# A nanobody interface with a Bacteroidota ester cyclase

The target was an ester cyclase from Bacteroidota, possibly a single domain of it.

Target sequence: MKKSRCAVLMLTACMFINSCSSYKQEIDLDANRDVVRHYHRIWTDGKIAELDKILAFDFVCHFINGIEWKGIEGAKYSISSHRKIFPDWNEEIVDMVSEGDKVVTRYKSTGTHQGAFEGLDSTGIKVTIYETSIYRIADGKIAEQWGFPDALSLKNQLSGKK

Starting nanobody, numbered sequentially along the chain: QVQLVESGGGLVQAEGSLRLSCLVSGDIPGVFNMGWYRQAPGKQREFVARINYADSTEYADSVRGRFTISKDNSKKTLYLQMGSLQPEDTAVYYCRLRFWFDYWGQGTQVTVSS

Here is the predicted structure of the unmutated complex.
Amino acid sequence: MKKSRCAVLMLTACMFINSCSSYKQEIDLDANRDVVRHYHRIWTDGKIAELDKILAFDFVCHFINGIEWKGIEGAKYSISSHRKIFPDWNEEIVDMVSEGDKVVTRYKSTGTHQGAFEGLDSTGIKVTIYETSIYRIADGKIAEQWGFPDALSLKNQLSGKK
Amino acid sequence: QVQLVESGGGLVQAEGSLRLSCLVSGDIPGVFNMGWYRQAPGKQREFVARINYADSTEYADSVRGRFTISKDNSKKTLYLQMGSLQPEDTAVYYCRLRFWFDYWGQGTQVTVSS
Repeated sequence: MKKSRCAVLMLTACMFINSCSSYKQEIDLDANRDVVRHYHRIWTDGKIAELDKILAFDFVCHFINGIEWKGIEGAKYSISSHRKIFPDWNEEIVDMVSEGDKVVTRYKSTGTHQGAFEGLDSTGIKVTIYETSIYRIADGKIAEQWGFPDALSLKNQLSGKK
Repeated sequence: QVQLVESGGGLVQAEGSLRLSCLVSGDIPGVFNMGWYRQAPGKQREFVARINYADSTEYADSVRGRFTISKDNSKKTLYLQMGSLQPEDTAVYYCRLRFWFDYWGQGTQVTVSS
């Protein structure tokens, strides 16, 4: 009877160890999700100085059409340039998936066309598109991003096509 | 609308030089990918050179060391300086501008005679 109770306690201790390990992994994934939420907020509020806290020194964004934004300064320029065109740009995360060192977001982007963009002067048109980004997290910071906007929908909205 | 207008093409002897220009019309931010592509008769359009917002450049292996891409943001103009031209460089050369949207020029003919 004492050996059977010791065996049960040992099995219970293993279960506790596994639960603690699972809890630690979930906490790390939540931290990764939080840094990505912060990045999307910066696109919405324009607080680009906060990028120093959340981007890796060697950050790279791979955008469509072979465009790359390199480093924290590349990201700052990307965001500030975009917000000159759409000063009210807003990004709302509608889906988020994380596993390992990756976070994926699907998000709703809205803005009013208020600056020169793709050969158009300000049209005042309010646009809504959905985008997807894949993020690689390293050492608690965003190290790499792959961005996939619905550029066809944006072009059609700005040109008056649906 | 954004329009791209190439110029500077023509007939040149082997080992000669040409400078292509691409004028960008329309208001666009200075944050975009610009490049040159070419299409020889009977071949697919191929990459030649590109330059990004930070003036980082990339070249096809076939032109590296002979061609130089540059831009002048104040003139809204992209350049391709072509040196040591060979008959294999004969093609229609296209300017390309890429940001959210993708634009092509109408092309300029370069013919290198042997």

All structures and binding outcomes described here were predicted by computer, not measured.

## The CDR3 loop

The first mutant combined Phe99 to Gly and Asp102 to Val in CDR3, and was a large predicted improvement on the starting design. The start could not be placed reliably on the target, whereas the Gly99 backbone now hydrogen-bonded to target Asn65 and Val102 rested against the same residue. Removing bulk, removing charge or both may have helped. This mutant became the incumbent.

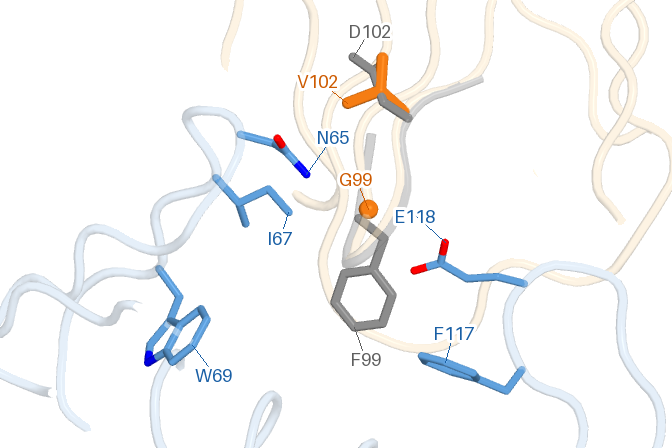
Phe99 to Gly and Asp102 to Val near target Asn65 and Glu118, with old side chains gray, new ones orange and target residues blue. Only one of the repeated predictions is pictured each time, with dashes for its possible hydrogen bonds; only those that persist from model to model count as bonds in the text.

Arg98 to Phe was modelled next, and appeared to impair binding severely. The arginine had lain against target Asn65 and hydrogen-bonded to its backbone. Phenylalanine, which has no side-chain donor, settled against target Ile67 instead, apparently a poor exchange.

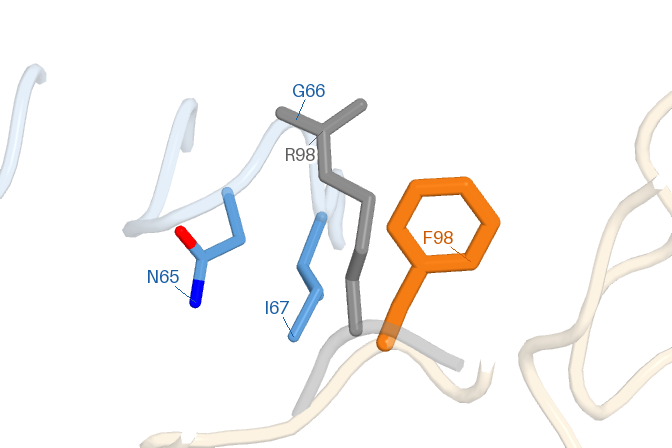
Arg98 to Phe beside target Asn65, Gly66 and Ile67.

## CDR2 and the neighbouring loops

With Tyr53 to Thr in CDR2, the binder was predicted to grip the target far worse. The tyrosine had nestled against target Trp69 and Tyr77, and without it no reliable binding position emerged. Threonine was probably too short to cover this aromatic patch.

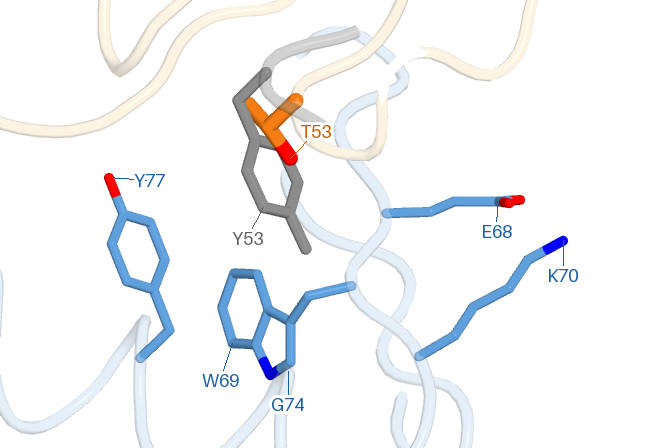
Tyr53 to Thr, overlaid on the earlier pose near target Trp69 and Tyr77.

With Pro29 to Glu in CDR1 and Gly99 to Leu, the modelled binder appeared to bind much less tightly. Position 29 traded contacts with target Ile85, Ala116 and Phe117 for a hydrogen bond to target Tyr77. Leu99 leaned on target Glu118 but lacked the glycine's backbone bond to Asn65. Either exchange could have been responsible.

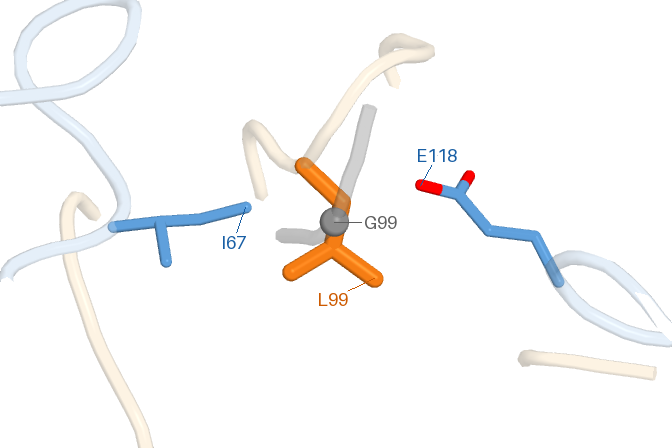
Gly99 to Leu near target Ile67 and Glu118.

Asp27 to Arg with Val31 to Phe, both in CDR1, was a large predicted regression from the incumbent. Arg27 formed a salt bridge with target Asp121 but lost a backbone bond to Glu118. Phe31 kept the valine's contacts with target Tyr77 and Ser78 while giving up Ile67 and Trp69, perhaps because the larger ring fitted less snugly.

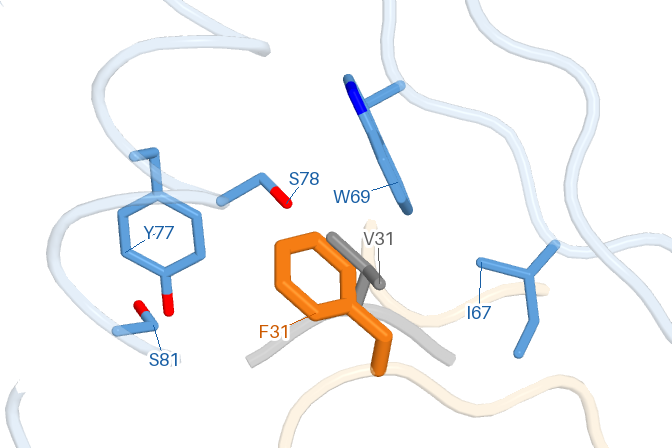
Val31 to Phe among target Ile67, Trp69, Tyr77 and Ser78.

The pairing of Ile28 to Pro in CDR1 with Tyr53 to Phe appeared in the model to impair binding greatly. Ile28 had touched target Glu118, and Tyr53 the aromatic patch, but the mutant found no dependable placement. Proline may have distorted CDR1, or the tyrosine hydroxyl may have mattered.

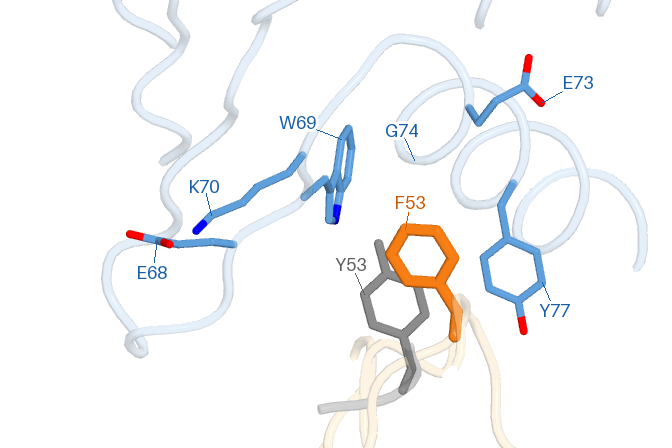
Tyr53 to Phe near target Trp69, Gly74 and Tyr77.

## The end of CDR1

With Phe32 to Gln, the binder's predicted grip was worse. The phenylalanine had only grazed target Ile67, and glutamine made no lasting contact. Binder Gln1, Val2 and Gly30 also lost interactions, suggesting that the ring had helped position the loop.

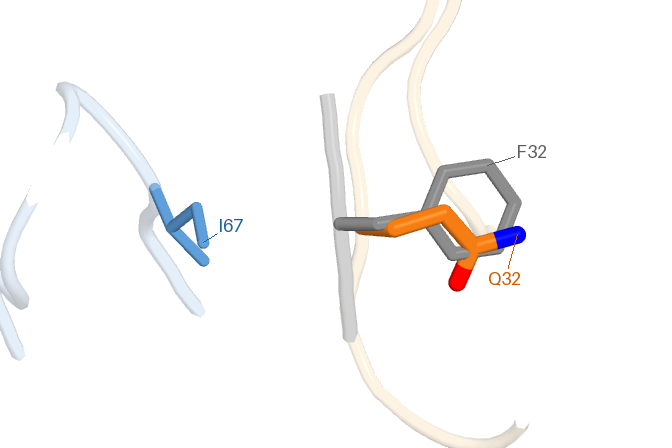
Phe32 to Gln beside target Ile67.

With Asn33 to Gln, the binder was predicted to bind more tightly, and this mutant became the incumbent. The asparagine's hydrogen bond to the backbone of target Gly66 gave way to a faint contact with Ile67, and binder Phe101 lost its packing against target Glu118. The contacts did not explain the gain.

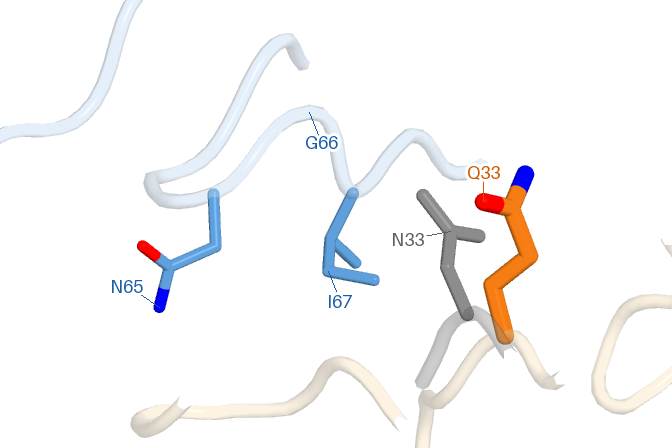
Asn33 to Gln beside target Asn65, Gly66 and Ile67.

Phe32 to Asn with Tyr53 to Leu was a large computed regression. Both rings were removed, one from beside target Ile67 and one from Trp69 and Tyr77, and the binder could no longer be placed with confidence. This agreed with the earlier single substitutions at these positions.

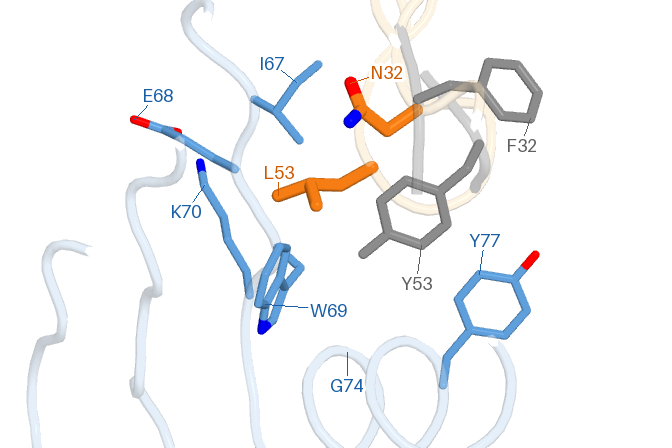
Phe32 to Asn and Tyr53 to Leu, overlaid on the earlier pose near target Ile67, Trp69 and Tyr77.

Pro29 to Ala was modelled together with Phe32 to Tyr, and the pair appeared to enhance binding. Ala29 gave up the proline's contacts with target Ile85 and Ala116. Tyr32, however, lay against target Ile67 and Trp69 and hydrogen-bonded to the Glu68 backbone, as its hydroxyl allowed. Binder Gly26 also gained a backbone bond to target Gly119, and framework Val2 moved from Glu118 to Gly119 and Leu120. The tyrosine was a plausible cause, though never tested alone. Both substitutions entered the incumbent.

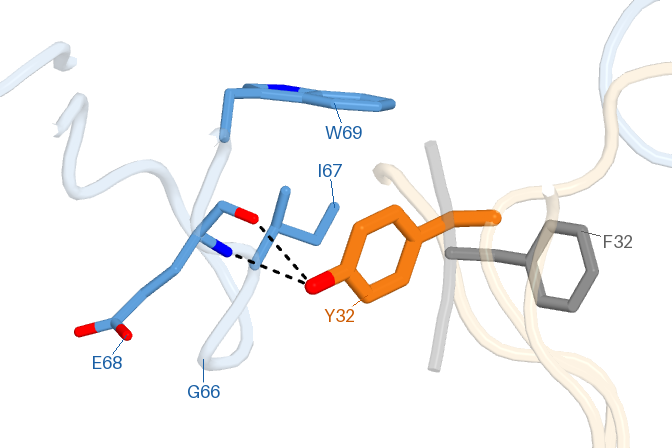
Phe32 to Tyr beside target Ile67, Glu68 and Trp69.

## The start of CDR1 and the other loops

With Asp27 to Tyr and Tyr53 to Gly, the binder was expected to grip far worse. Tyr27 kept the backbone bond to target Gly119 but lost Ala116 and Asp121. Gly53 merely brushed target Tyr77, and the binder shifted on the target, plausibly for want of the ring at that position.

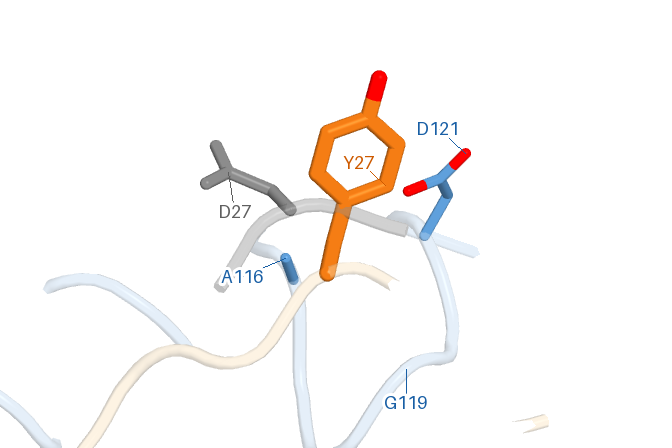
Asp27 to Tyr near target Ala116, Gly119 and Asp121.

With Gly26 to Asn in CDR1 and Gly99 to Val, predicted binding was much less tight. The new side chains touched target Ala116 and Glu118 respectively, but the glycines' backbone bonds to target Gly119 and Asn65 disappeared. Side chains at either site may have obstructed a close backbone approach.

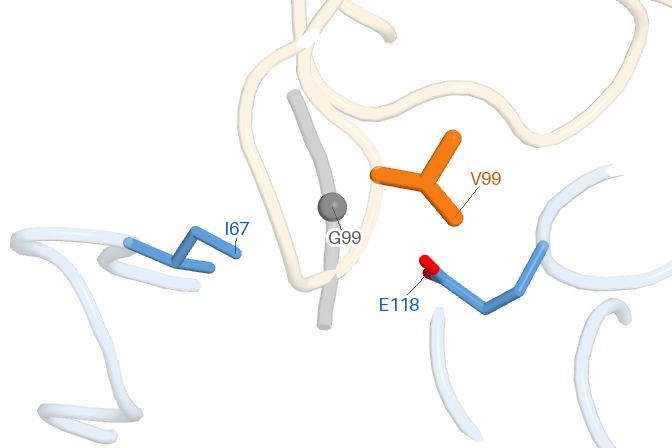
Gly99 to Val near target Ile67 and Glu118.

## CDR3 and its partner loops

Arg98 to Lys brought essentially no predicted change from the incumbent, which was retained. The arginine had by then bonded to the backbones of target Asn65 and Gly66. Lysine kept the Asn65 bond and lay along that residue, so a long, positively charged donor seemed sufficient.

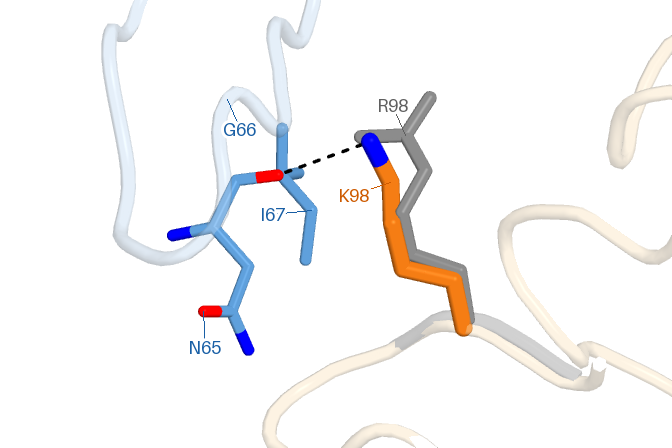
Arg98 to Lys beside target Asn65 and Gly66.

Gly26 to Arg with Gly99 to Ile appeared, when modelled, to impair binding severely. The glycines had bonded to target Gly119 and Asn65, and with both replaced no credible placement remained. Crowding was again a likely reason, although the site responsible could not be identified.

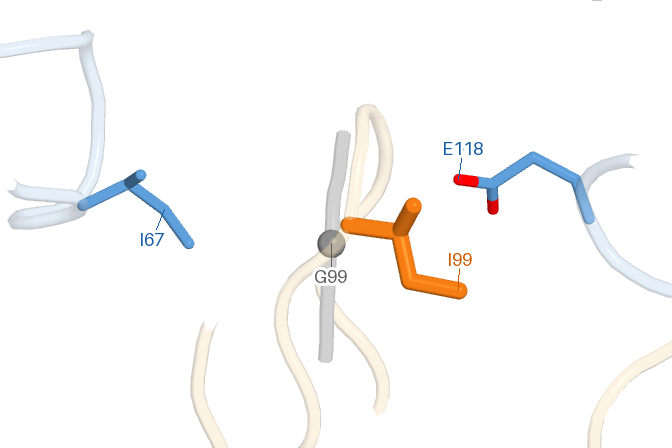
Gly99 to Ile near target Ile67 and Glu118.

With Arg98 to Ser, the modelled binder gripped the target worse. Serine only skimmed target Asn65 and Ile67, and the arginine's bonds to the Asn65 and Gly66 backbones were lost. Set beside lysine and phenylalanine, this suggested that the position needed both reach and a donor.

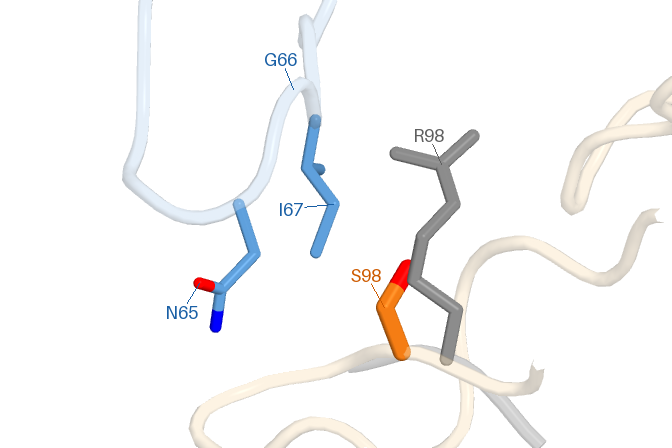
Arg98 to Ser beside target Asn65, Gly66 and Ile67.

With Tyr32 to Leu and Gly99 to Asp, the binder was predicted to bind far less tightly. Its position became uncertain, where previously Tyr32 had engaged target Ile67, Glu68 and Trp69, and Gly99 had bonded to Asn65. Leucine lacked the ring and hydroxyl, while aspartate may have been repelled by target Glu118.

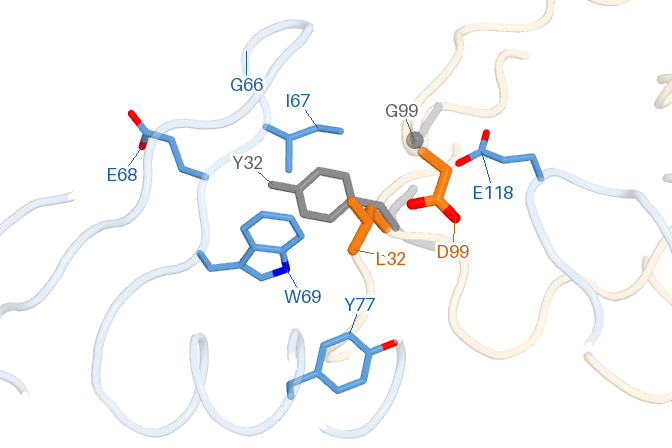
Tyr32 to Leu and Gly99 to Asp near target Ile67, Trp69 and Glu118.

Asp27 to Val with Phe101 to Trp in CDR3 was a predicted regression. Val27 retained target Ala116 and Gly119 but lost the bond to Asp121. Trp101 still lay against target Phe117 and Lys155 and gained a hydrogen bond to the Ala151 backbone, but its own backbone no longer bonded to Glu118. Binder Gly26 also lost target Gly119, so disturbance of either loop may have contributed.

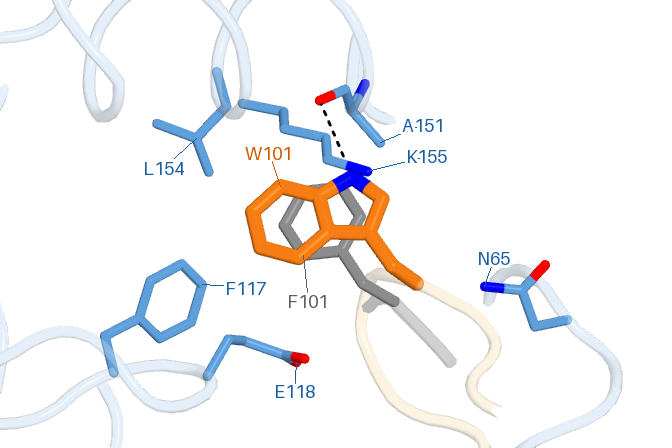
Phe101 to Trp among target Phe117, Glu118, Ala151 and Lys155.

Tyr32 to Leu was also modelled with Tyr53 to Arg, and the pair appeared to impair binding greatly. Leu32 touched target Phe63 and Ile67 but lost Trp69 and the Glu68 bond. Arg53 hydrogen-bonded to target Tyr77 and Ser78, yet also left Trp69. Polar bonds apparently did not make up for the loss of the two rings.

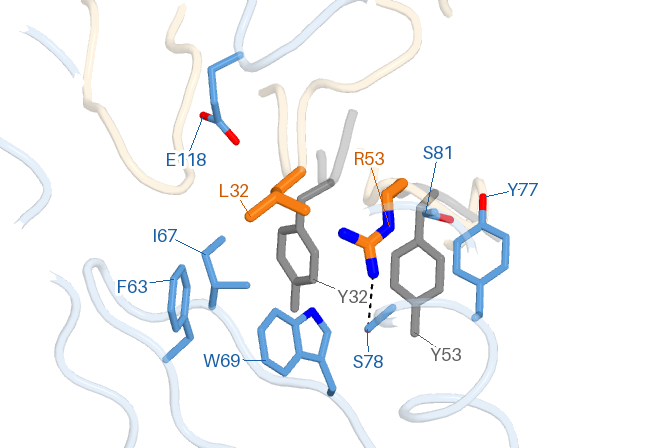
Tyr32 to Leu and Tyr53 to Arg near target Ile67, Trp69, Tyr77 and Ser78.

## The interface as a whole

The best design carried Pro29 to Ala, Phe32 to Tyr, Asn33 to Gln, Phe99 to Gly and Asp102 to Val. It was predicted to bind far better than the start, with a confidently modelled interface.

Final sequence: QVQLVESGGGLVQAEGSLRLSCLVSGDIAGVYQMGWYRQAPGKQREFVARINYADSTEYADSVRGRFTISKDNSKKTLYLQMGSLQPEDTAVYYCRLRGWFVYWGQGTQVTVSS

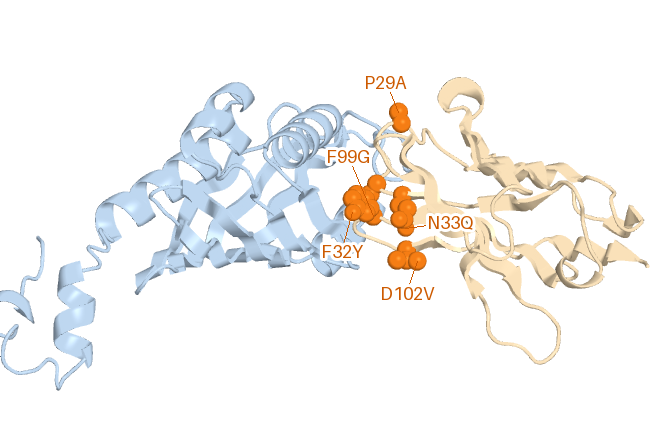
The final complex, with the target pale blue, the binder pale orange and side chains that differ from the start as orange spheres.

The predictions favored a binder that met the target's loops with backbone hydrogen bonds and its hydrophobic patches with aromatic rings. Binder Trp100 lay among target Phe63, Ile64, Phe117, Ile129, Pro149, Ala151 and Leu154, with Phe101 alongside. Trp100 was never substituted, so its importance was inferred from contacts alone.

At target Asn65, the predictions favored a long cationic donor, Arg or Lys, at binder position 98, followed by glycine at 99. Around target Trp69 they favored tyrosines at binder positions 32 and 53. The target loop from Ala116 to Asp121 was best met by binder Gly26 and Asp27, supported by Val2, and glutamine was preferred to asparagine at position 33.

The clearest things to avoid were a short or nonpolar residue at 98 and loss of the ring at 32 or 53. Replacing Gly26, Asp27 or Gly99 was also disfavored, although that evidence came only from paired substitutions.